# An Antibody Fv Against a DUF3717 Domain-Containing Protein

The starting design is an antibody Fv set against a largely helical surface of a DUF3717 domain-containing protein from Burkholderiales. All structures and binding outcomes here are computed predictions, not measurements.

Target: MADITLTELEAAINYWRSVSPAAGDEMKLCREASALSRPYALMIVEHASSVSLTALDDAARSAWEAYQRHRG

Starting design: VH: QVQLVQSGAEVKKPGASVKVSCKASGYFFDFSLINWMRQAPGQGLEWMGWILLDADKITYADKFQGRVTFTLDTSISTAYMELSRLRSDDTAVYYCARADLIGLLSGFVPDIWGQGTLVTVSS VL: DVVMTQSPLSLPVTLGQPASISCRSSQSLLDSSGRTYLHWYLQKPGQSPQLLIYLGSKRFSGVPDRFSGSGSGTDFTLKISRVEAEDVGVYYCMQTRQLRNTFGQGTKLEIK

Computed backbone of the complex, before any changes:
């Protein structure tokens, strides 16, 4: 039940941006990056240093866990 | 390229309300933070608050709490600021500004500003 | 709320000379990840404010390298190495470290 740090979320978002570039117009995030962007944005506005895995919604958790499996 | 285009100037009587629109052209991000500021004639910038794109989080400056309301219509990429019970000292140029939470500017930095909306409150 | 104090409030400068503007915050703007939530804006006459420096020292896209930002947790400086006519306007520092953001009072830069 590890907490995810702000910088770890940034890394995950940047990973998904690099392997799943936006479709259509260049300003849209792919599904996985978009899902992680919500907890990231809330951490920034609330100046939180971490978020628990259980606080993520299903889409964000799936994107995070897939990123973790890819990185080991 | 994202631009913020605000509604036109307004003249209001004391006690009325005003609603200023701020339309993003081109693209309204999944997660953008929209700030609202104002600037009275000859004065400095005053932060009024911000709203997160999905409207999950809103923060108002204490001075405006209870008089200001921020809303979004994501279907037309437009943010709104409504200020009620206007007084003559609410005469100001009102600005919206975007902070891109995910891009280059991860520190909530307002990087794109609207052109400003003059609101004049006079009897 | 974090109080942001700028000095000087009025800054007459000879064209081609350096200029320096100070901003102090009533609380540290540094977070635990090492980020500094201090930003600088220029509002030219008749225009909306435009971003110059963000996160203490990072230059925004298109901003000339004669502009630089430095500082520590509560004391910050914007420097212009060689003032040009287009630099006239009011400079604001802004903090986004707290949910309630605040601006400094502004520093009016003029060519004397």
């Amino acid at each position: 039940m590890a907490d995810i740090t702000l910088t770890e979320l940034e890394a995950a978002i940047n990973y998904w941006r690099s392997v799943s570039p936006a479709a259509g117009d260049e300003m849209k995030l792919c599904r996985e990056a978009s899902a992680l962007s919500r907890p990231y944005a809330l951490m920034i506005v609330e100046h939180a240093s971490s978020v628990s895995l259980t606080a993520l919604d299903d889409a964000a958790r799936s994107a995070w866990e897939a990123y973790q499996r890819h990185r080991g | 390229q994202v631009q913020l285009v605000q509604s036109g100037a307004e003249v209001k009587k004391p006690g009325a309300s005003v609603k200023v629109s701020c339309k993003a052209s081109g693209y309204f991000f999944d997660f953008s933070l929209i700030n609202w500021m104002r600037q009275a004639p000859g004065q400095g910038l005053e932060w009024m608050g911000w709203i997160l794109l999905d409207a999950d989080k809103i923060t108002y400056a204490d001075k405006f709490q209870g008089r200001v309301t921020f809303t979004l219509d994501t279907s037309i990429s437009t943010a709104y600021m409504e200020l009620s019970r206007l007084r003559s000292d609410d005469t100001a140029v009102y600005y919206c500004a975007r902070a891109d939470l995910i891009g280059l500017l991860s520190g909530f930095v307002p990087d794109i500003w609207g052109q400003g909306t003059l609101v004049t409150v006079s009897s | 709320d974090v109080v942001m104090t700028q000095s000087p409030l009025s800054l007459p400068v000879t064209l081609g000379q350096p200029a320096s503007i100070s901003c102090r915050s009533s609380q540290s703007l540094l977070d635990s990840s090492g980020r500094t939530y201090l930003h600088w804006y220029l509002q030219k006459p008749g225009q909306s404010p435009q971003l110059l420096i963000y996160l203490g020292s990072k230059r925004f896209s298109g901003v000339p390298d004669r502009f630089s930002g430095s500082g520590s947790g509560t004391d910050f400086t914007l420097k212009i190495s060689r003032v040009e006519a287009e630099d006239v306007g009011v400079y604001y520092c802004m903090q986004t470290r707290q949910l309630r953001n605040t601006f400094g009072q502004g520093t009016k830069l003029e060519i004397k």

Numbering runs sequentially along each chain. Heavy-chain Trp50, Leu52, Leu101 and Phe108, with light-chain Leu99, cover a hydrophobic patch formed by target Ala41, Ile44 and Val45. Heavy-chain Phe31 rests against target Ser37 and Arg38, while heavy-chain Tyr27 hydrogen-bonds to the backbone of target Met27 and Lys28. Salt bridges join heavy-chain Lys57 to target Glu46 and light-chain Arg35 to target Glu10. This design is the first incumbent, the running best from which each trial starts.

## Trial 1

Heavy-chain leucine 52 to tyrosine and leucine 105 to glutamine: predicted binding falls against the incumbent, which stays. Heavy-chain Leu52 originally touches target Ala41, while Leu105 has no steady partner. The variant cannot be placed confidently, leaving the cause open.

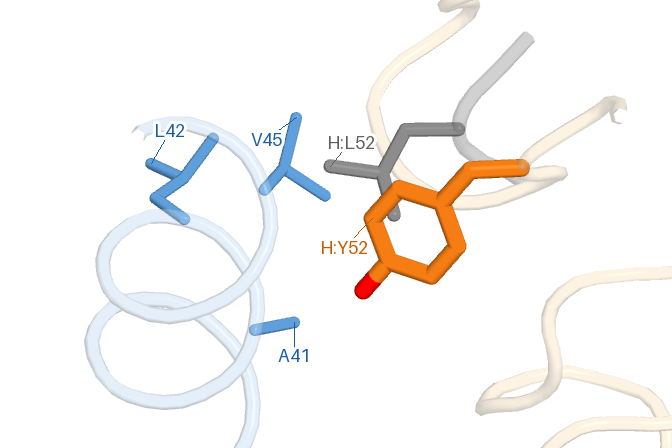
Heavy-chain leucine 52 to tyrosine, with the old side chain gray, the new orange, and target Ala41, Leu42 and Val45 blue. Each close-up shows one of several predicted models, with close polar atoms joined by dashes; the discussion ignores those that don't recur across predictions.

## Trial 2

Under heavy-chain leucine 104 to phenylalanine, leucine 105 to glutamine and serine 106 to glycine, the predicted interface becomes neither stronger nor weaker. Neither leucine has a steady contact, and the serine only grazes target Glu10, Tyr40 and Ile44, so there may be little to lose. The variant's pose is uncertain, and it is not kept.

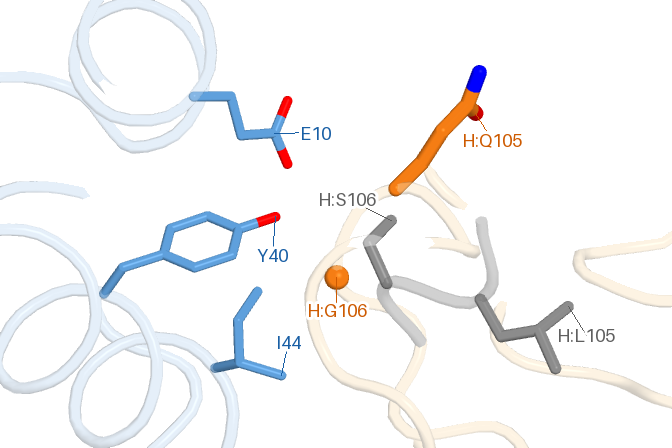
Heavy-chain serine 106 to glycine and leucine 105 to glutamine, with target Glu10, Tyr40 and Ile44.

## Trial 3

When heavy-chain tyrosine 27 to valine, heavy-chain phenylalanine 31 to tyrosine and light-chain leucine 99 to valine are applied, binding is expected to persist about unchanged. Heavy-chain Val27, lacking a hydroxyl, loses the hydrogen bonds to target Met27 and Lys28, while heavy-chain Tyr31 preserves the ring's packing. Light-chain Val99 exchanges contact with target Val45 for a backbone hydrogen bond to target His47. The incumbent stays.

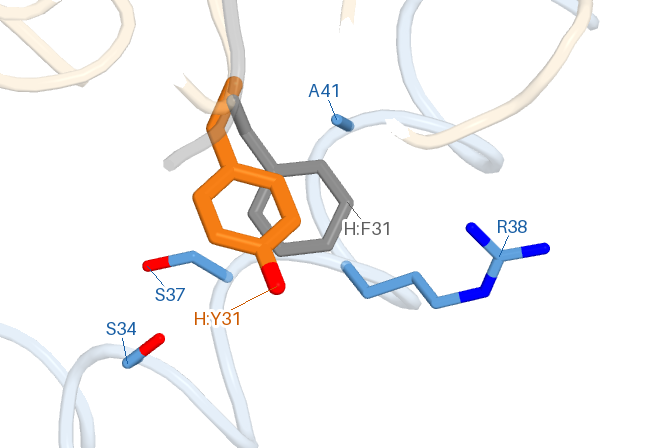
Heavy-chain phenylalanine 31 to tyrosine, with target Ser37 and Arg38.

## Trial 4

Heavy-chain tyrosine 27 to phenylalanine, aspartate 56 to glutamate and serine 106 to threonine leave predicted binding level with the incumbent. The phenylalanine only brushes target Met27, and neither other new residue engages steadily. The lost tyrosine hydrogen bonds may therefore contribute little. Nothing is carried forward.

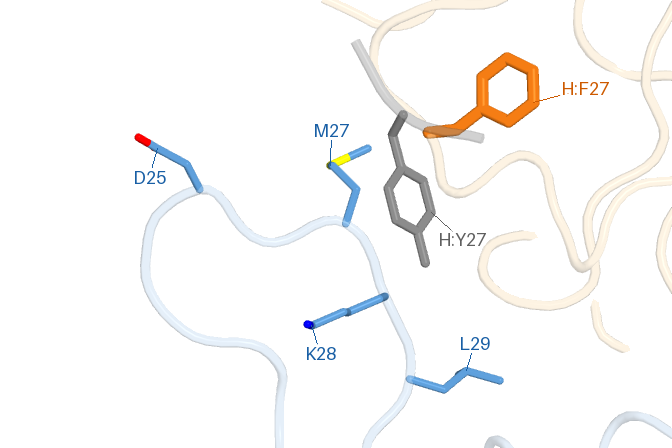
Heavy-chain tyrosine 27 to phenylalanine, with target Met27 and Lys28.

## Trial 5

Under heavy-chain serine 106 to glycine, with light-chain serine 33 to tyrosine and glutamine 98 to asparagine, the predicted interface becomes stronger. Heavy-chain Gly106 forms a backbone hydrogen bond to target Tyr40, perhaps because having no side chain permits a closer approach. Light-chain Tyr33 newly reaches target Thr7, while light-chain Asn98, like the glutamine, only skims target His47.

Packing grows at target Ile44 and Val45, although light-chain Thr96 and Arg97 release target His47. All three mutations are kept, their separate contributions unresolved.

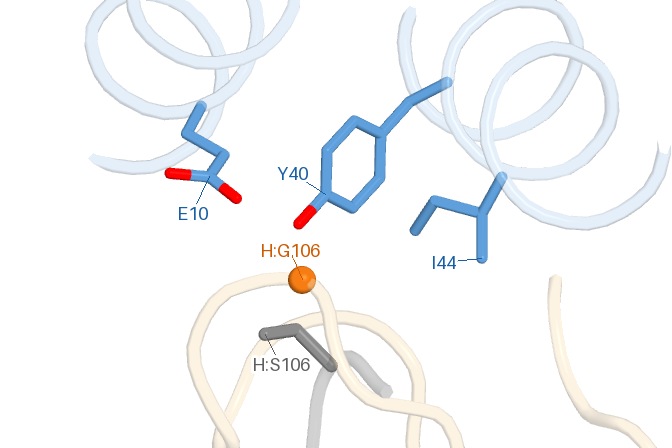
Heavy-chain serine 106 to glycine, with target Glu10, Tyr40 and Ile44.

## Trial 6

When heavy-chain phenylalanine 31 to tyrosine, leucine 52 to tyrosine and leucine 104 to phenylalanine are applied, modelled binding weakens. In the incumbent, which stays, the first position meets target Ser37, the second target Ala41 and Val45, and the third nothing steadily. No reliable pose emerges to explain the decline.

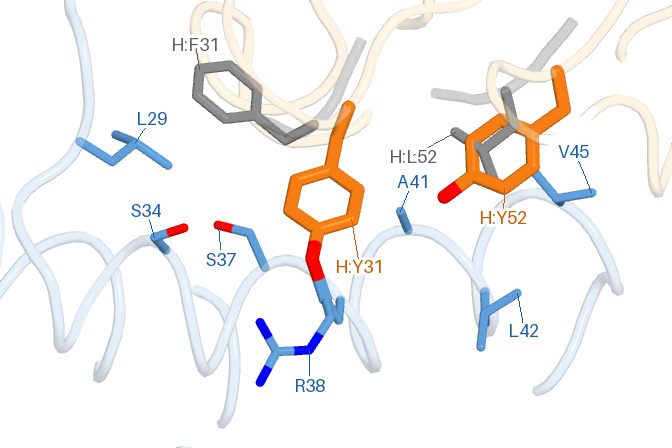
Heavy-chain phenylalanine 31 and leucine 52, each to tyrosine, with target Ser37, Ala41 and Val45.

## Trial 7

Heavy-chain tyrosine 27 to tryptophan and glycine 106 to leucine, with light-chain arginine 35 to aspartate: predicted binding falls. The original residues engage target Lys28, Tyr40 and Glu10, respectively. Aspartate could repel the glutamate that arginine attracts, but without a dependable pose this remains conjecture. The variant is dropped.

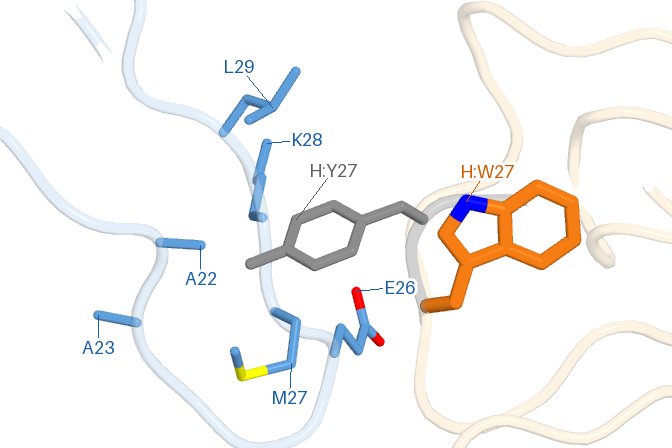
Heavy-chain tyrosine 27 to tryptophan, overlaid on the earlier pose, with target Glu26, Met27 and Lys28.

## Trial 8

Under heavy-chain tyrosine 27 to isoleucine and glycine 106 to asparagine, the predicted interface becomes weaker. The tyrosine's packing against target Lys28 or the glycine's hydrogen bond to target Tyr40 may suffer, but the placement is too uncertain to tell. The incumbent stays.

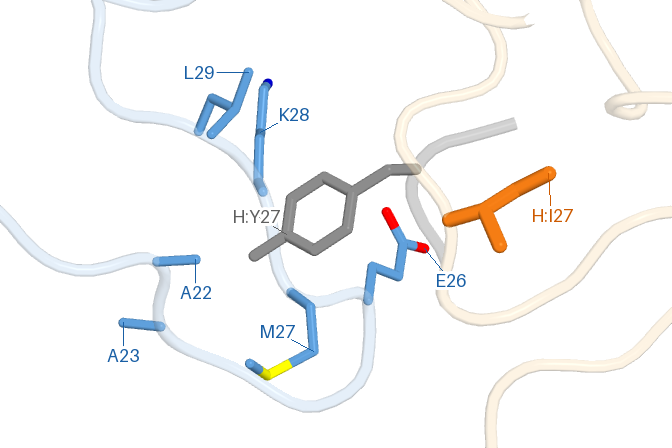
Heavy-chain tyrosine 27 to isoleucine, overlaid on the earlier pose, with target Glu26, Met27 and Lys28.

## Trial 9

When heavy-chain phenylalanine 31 to tyrosine, leucine 101 to valine, leucine 104 to phenylalanine and leucine 105 to glutamine are applied, binding is expected to strengthen. The tyrosine adds target Arg38 to the existing Ser37 contact, and its hydroxyl plausibly suits these polar neighbours. The valine keeps target Tyr40 but shifts from Ser37 to the nonpolar Ala41. Contacts at the other two positions are unchanged. All four mutations carry forward.

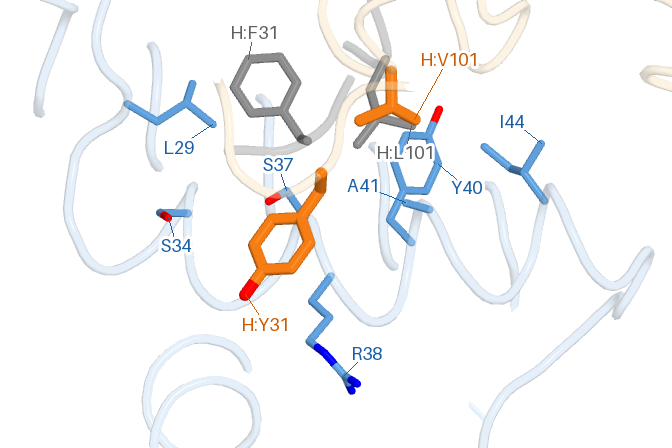
Heavy-chain phenylalanine 31 to tyrosine and leucine 101 to valine, with target Ser37, Arg38, Tyr40 and Ala41.

## Trial 10

Heavy-chain phenylalanine 29 to proline and leucine 52 to tyrosine raise predicted binding, and both are kept. Where leucine touches only target Val45, the broader ring spans Ala41, Leu42 and Val45. Heavy-chain Tyr27 also gains contact with target Glu26 and Lys28, perhaps because the nearby proline reshapes its loop, though position 29 has no steady partner before or after. Heavy-chain Tyr52 accompanies declines in trials 1 and 6, so its value appears to depend on context.

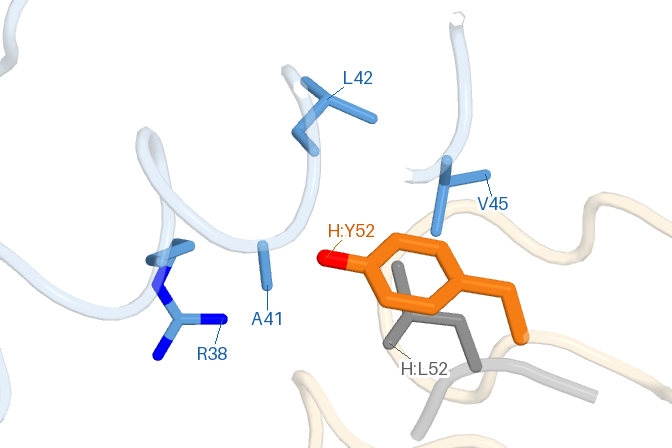
Heavy-chain leucine 52 to tyrosine, with target Ala41, Leu42 and Val45.

## Trial 11

Under heavy-chain tyrosine 31 to isoleucine and tyrosine 52 to phenylalanine, with light-chain leucine 99 to alanine, the predicted interface becomes much weaker. Each smaller side chain surrenders something: isoleucine a hydrogen bond to target Ser34, phenylalanine contact with target Val45, and alanine contact with target Ile44. Heavy-chain Tyr27 also forfeits its recent gains. These losses probably add up, and the incumbent stays.

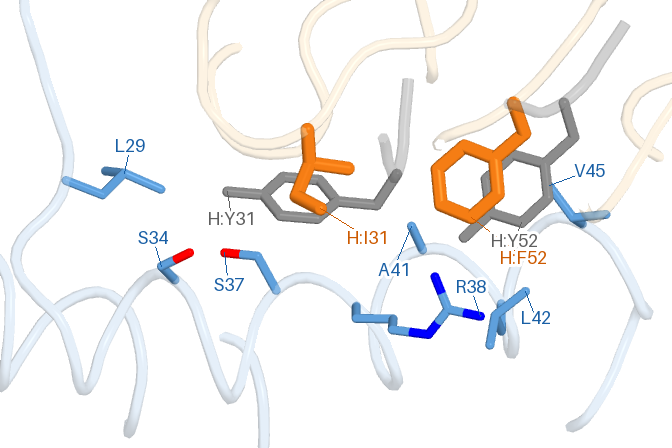
Heavy-chain tyrosine 31 to isoleucine and tyrosine 52 to phenylalanine, with target Ser34, Arg38, Leu42 and Val45.

## Trial 12

When heavy-chain lysine 57 to tyrosine and glycine 106 to isoleucine are applied, modelled binding weakens sharply. The tyrosine extends the lysine's contact with target Val45 to Leu42 and Glu46, but removes a positive charge beside that glutamate. The isoleucine loses the hydrogen bond to target Tyr40, possibly because its branched side chain disfavours the glycine's conformation. Contacts with target Ile13 and Glu26 also disappear. Neither mutation is kept.

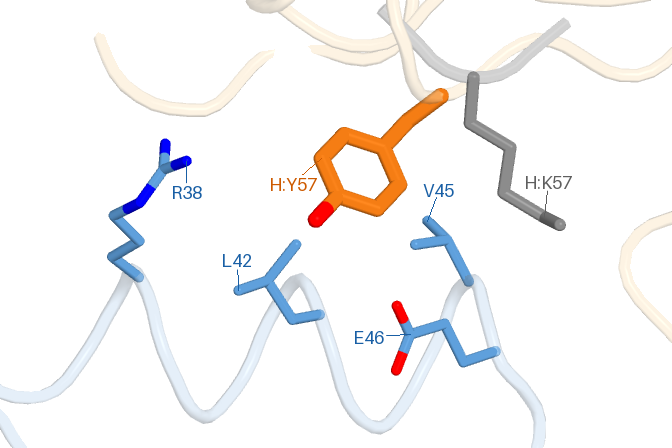
Heavy-chain lysine 57 to tyrosine, with target Leu42, Val45 and Glu46.

## Trial 13

Heavy-chain tyrosine 31 to asparagine, aspartate 54 to tyrosine and valine 101 to leucine: predicted binding falls far below the incumbent, which stays. Target Arg38 loses both the ring at heavy-chain position 31 and its salt bridge with heavy-chain Asp54, a plausible cause. The new tyrosine finds no steady partner. The asparagine hydrogen-bonds to target Ser37 and the leucine adds target Ile44, apparently without compensating.

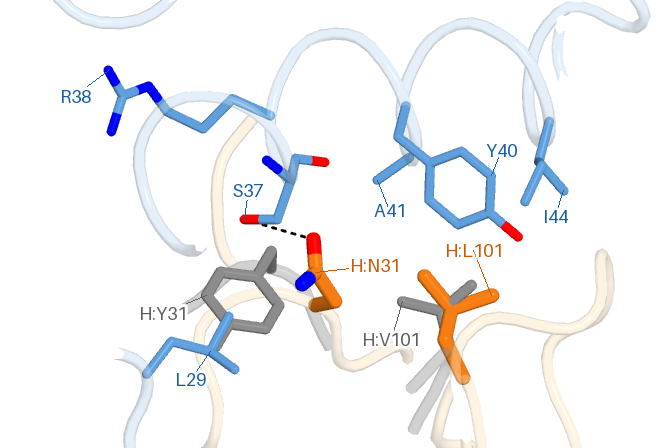
Heavy-chain tyrosine 31 to asparagine and valine 101 to leucine, the old binder overlaid on the new pose, with target Ser37, Arg38 and Ile44.

## Trial 14

Under heavy-chain phenylalanine 108 to tryptophan and light-chain tyrosine 33 to glutamate, the predicted interface becomes much weaker. The tryptophan retains target Ala41, Ile44 and Val45, while the glutamate keeps little of the tyrosine's contact with target Thr7. These modest changes do not fully explain so large a drop. The variant is set aside.

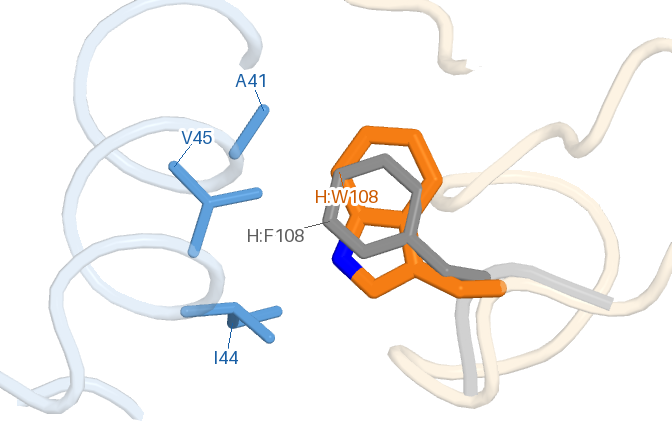
Heavy-chain phenylalanine 108 to tryptophan, with target Ala41, Ile44 and Val45.

## Trial 15

When heavy-chain phenylalanine 28 to isoleucine and glycine 107 to threonine are applied, binding is expected to strengthen, and both are kept. Neither original residue engages steadily, and afterwards only the threonine grazes target Ile44. Heavy-chain Ile102 even loses target Ile13, so the contacts leave the gain unexplained.

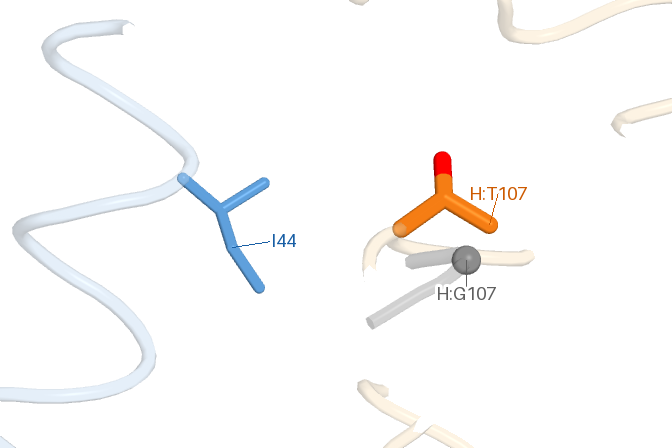
Heavy-chain glycine 107 to threonine, with target Ile44.

## Trial 16

Heavy-chain tyrosine 31 to glutamate and light-chain asparagine 98 to serine lower predicted binding greatly. Despite its complementary charge, the glutamate leaves target Arg38 and lies against Ser37 and Ala41, suggesting that this site favours ring packing. The serine gives up only a faint contact with target His47. The incumbent stays.

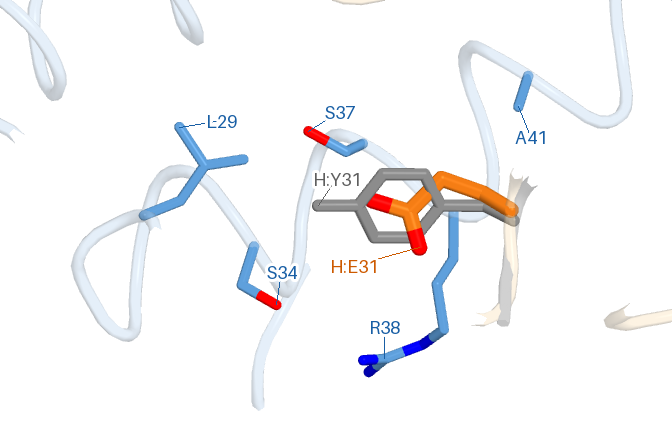
Heavy-chain tyrosine 31 to glutamate, with target Ser37, Arg38 and Ala41.

## The final design and the target's preferences

The best design comes from trial 15 and also carries the mutations of trials 5, 9 and 10. Its predicted binding is far better than the starting design's, with moderate confidence in the interface.

Final design: VH: QVQLVQSGAEVKKPGASVKVSCKASGYIPDYSLINWMRQAPGQGLEWMGWIYLDADKITYADKFQGRVTFTLDTSISTAYMELSRLRSDDTAVYYCARADVIGFQGTFVPDIWGQGTLVTVSS VL: DVVMTQSPLSLPVTLGQPASISCRSSQSLLDSYGRTYLHWYLQKPGQSPQLLIYLGSKRFSGVPDRFSGSGSGTDFTLKISRVEAEDVGVYYCMQTRNLRNTFGQGTKLEIK

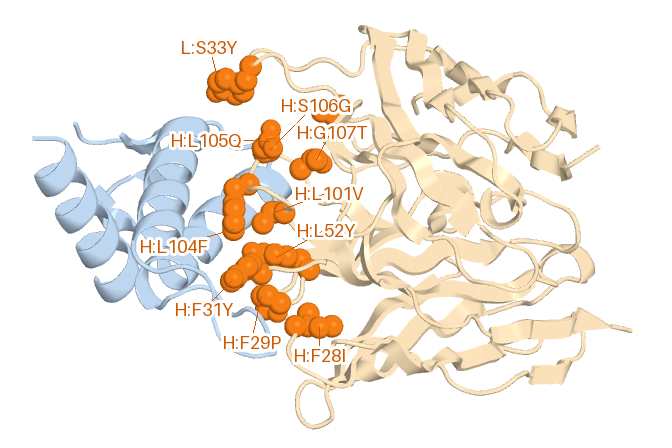
The final complex, with the target pale blue, the binder pale orange and side chains differing from the start as orange spheres.

The predictions favour aromatic and aliphatic cover over target Ala41, Leu42, Ile44 and Val45, supplied by heavy-chain Trp50, Tyr52 and Phe108 and light-chain Leu99. Around target Arg38 they favour heavy-chain Tyr31, supported by the acidic Asp30 and Asp54. Target Tyr40 takes packing from heavy-chain Val101 and Phe104, and backbone hydrogen bonds from heavy-chain positions 104 to 106, with glycine preferred at 106. Light-chain Tyr33 covers target Thr7, while the basic light-chain Arg35 and heavy-chain Lys57 pair with target Glu10 and Glu46.

Because every trial combines mutations, preferences at single positions remain inferences. On that evidence, the predictions disfavour nonaromatic residues at heavy-chain position 31, bulky side chains at heavy-chain position 106, thinner cover over the hydrophobic patch, and removal of the charges that complement the target's own.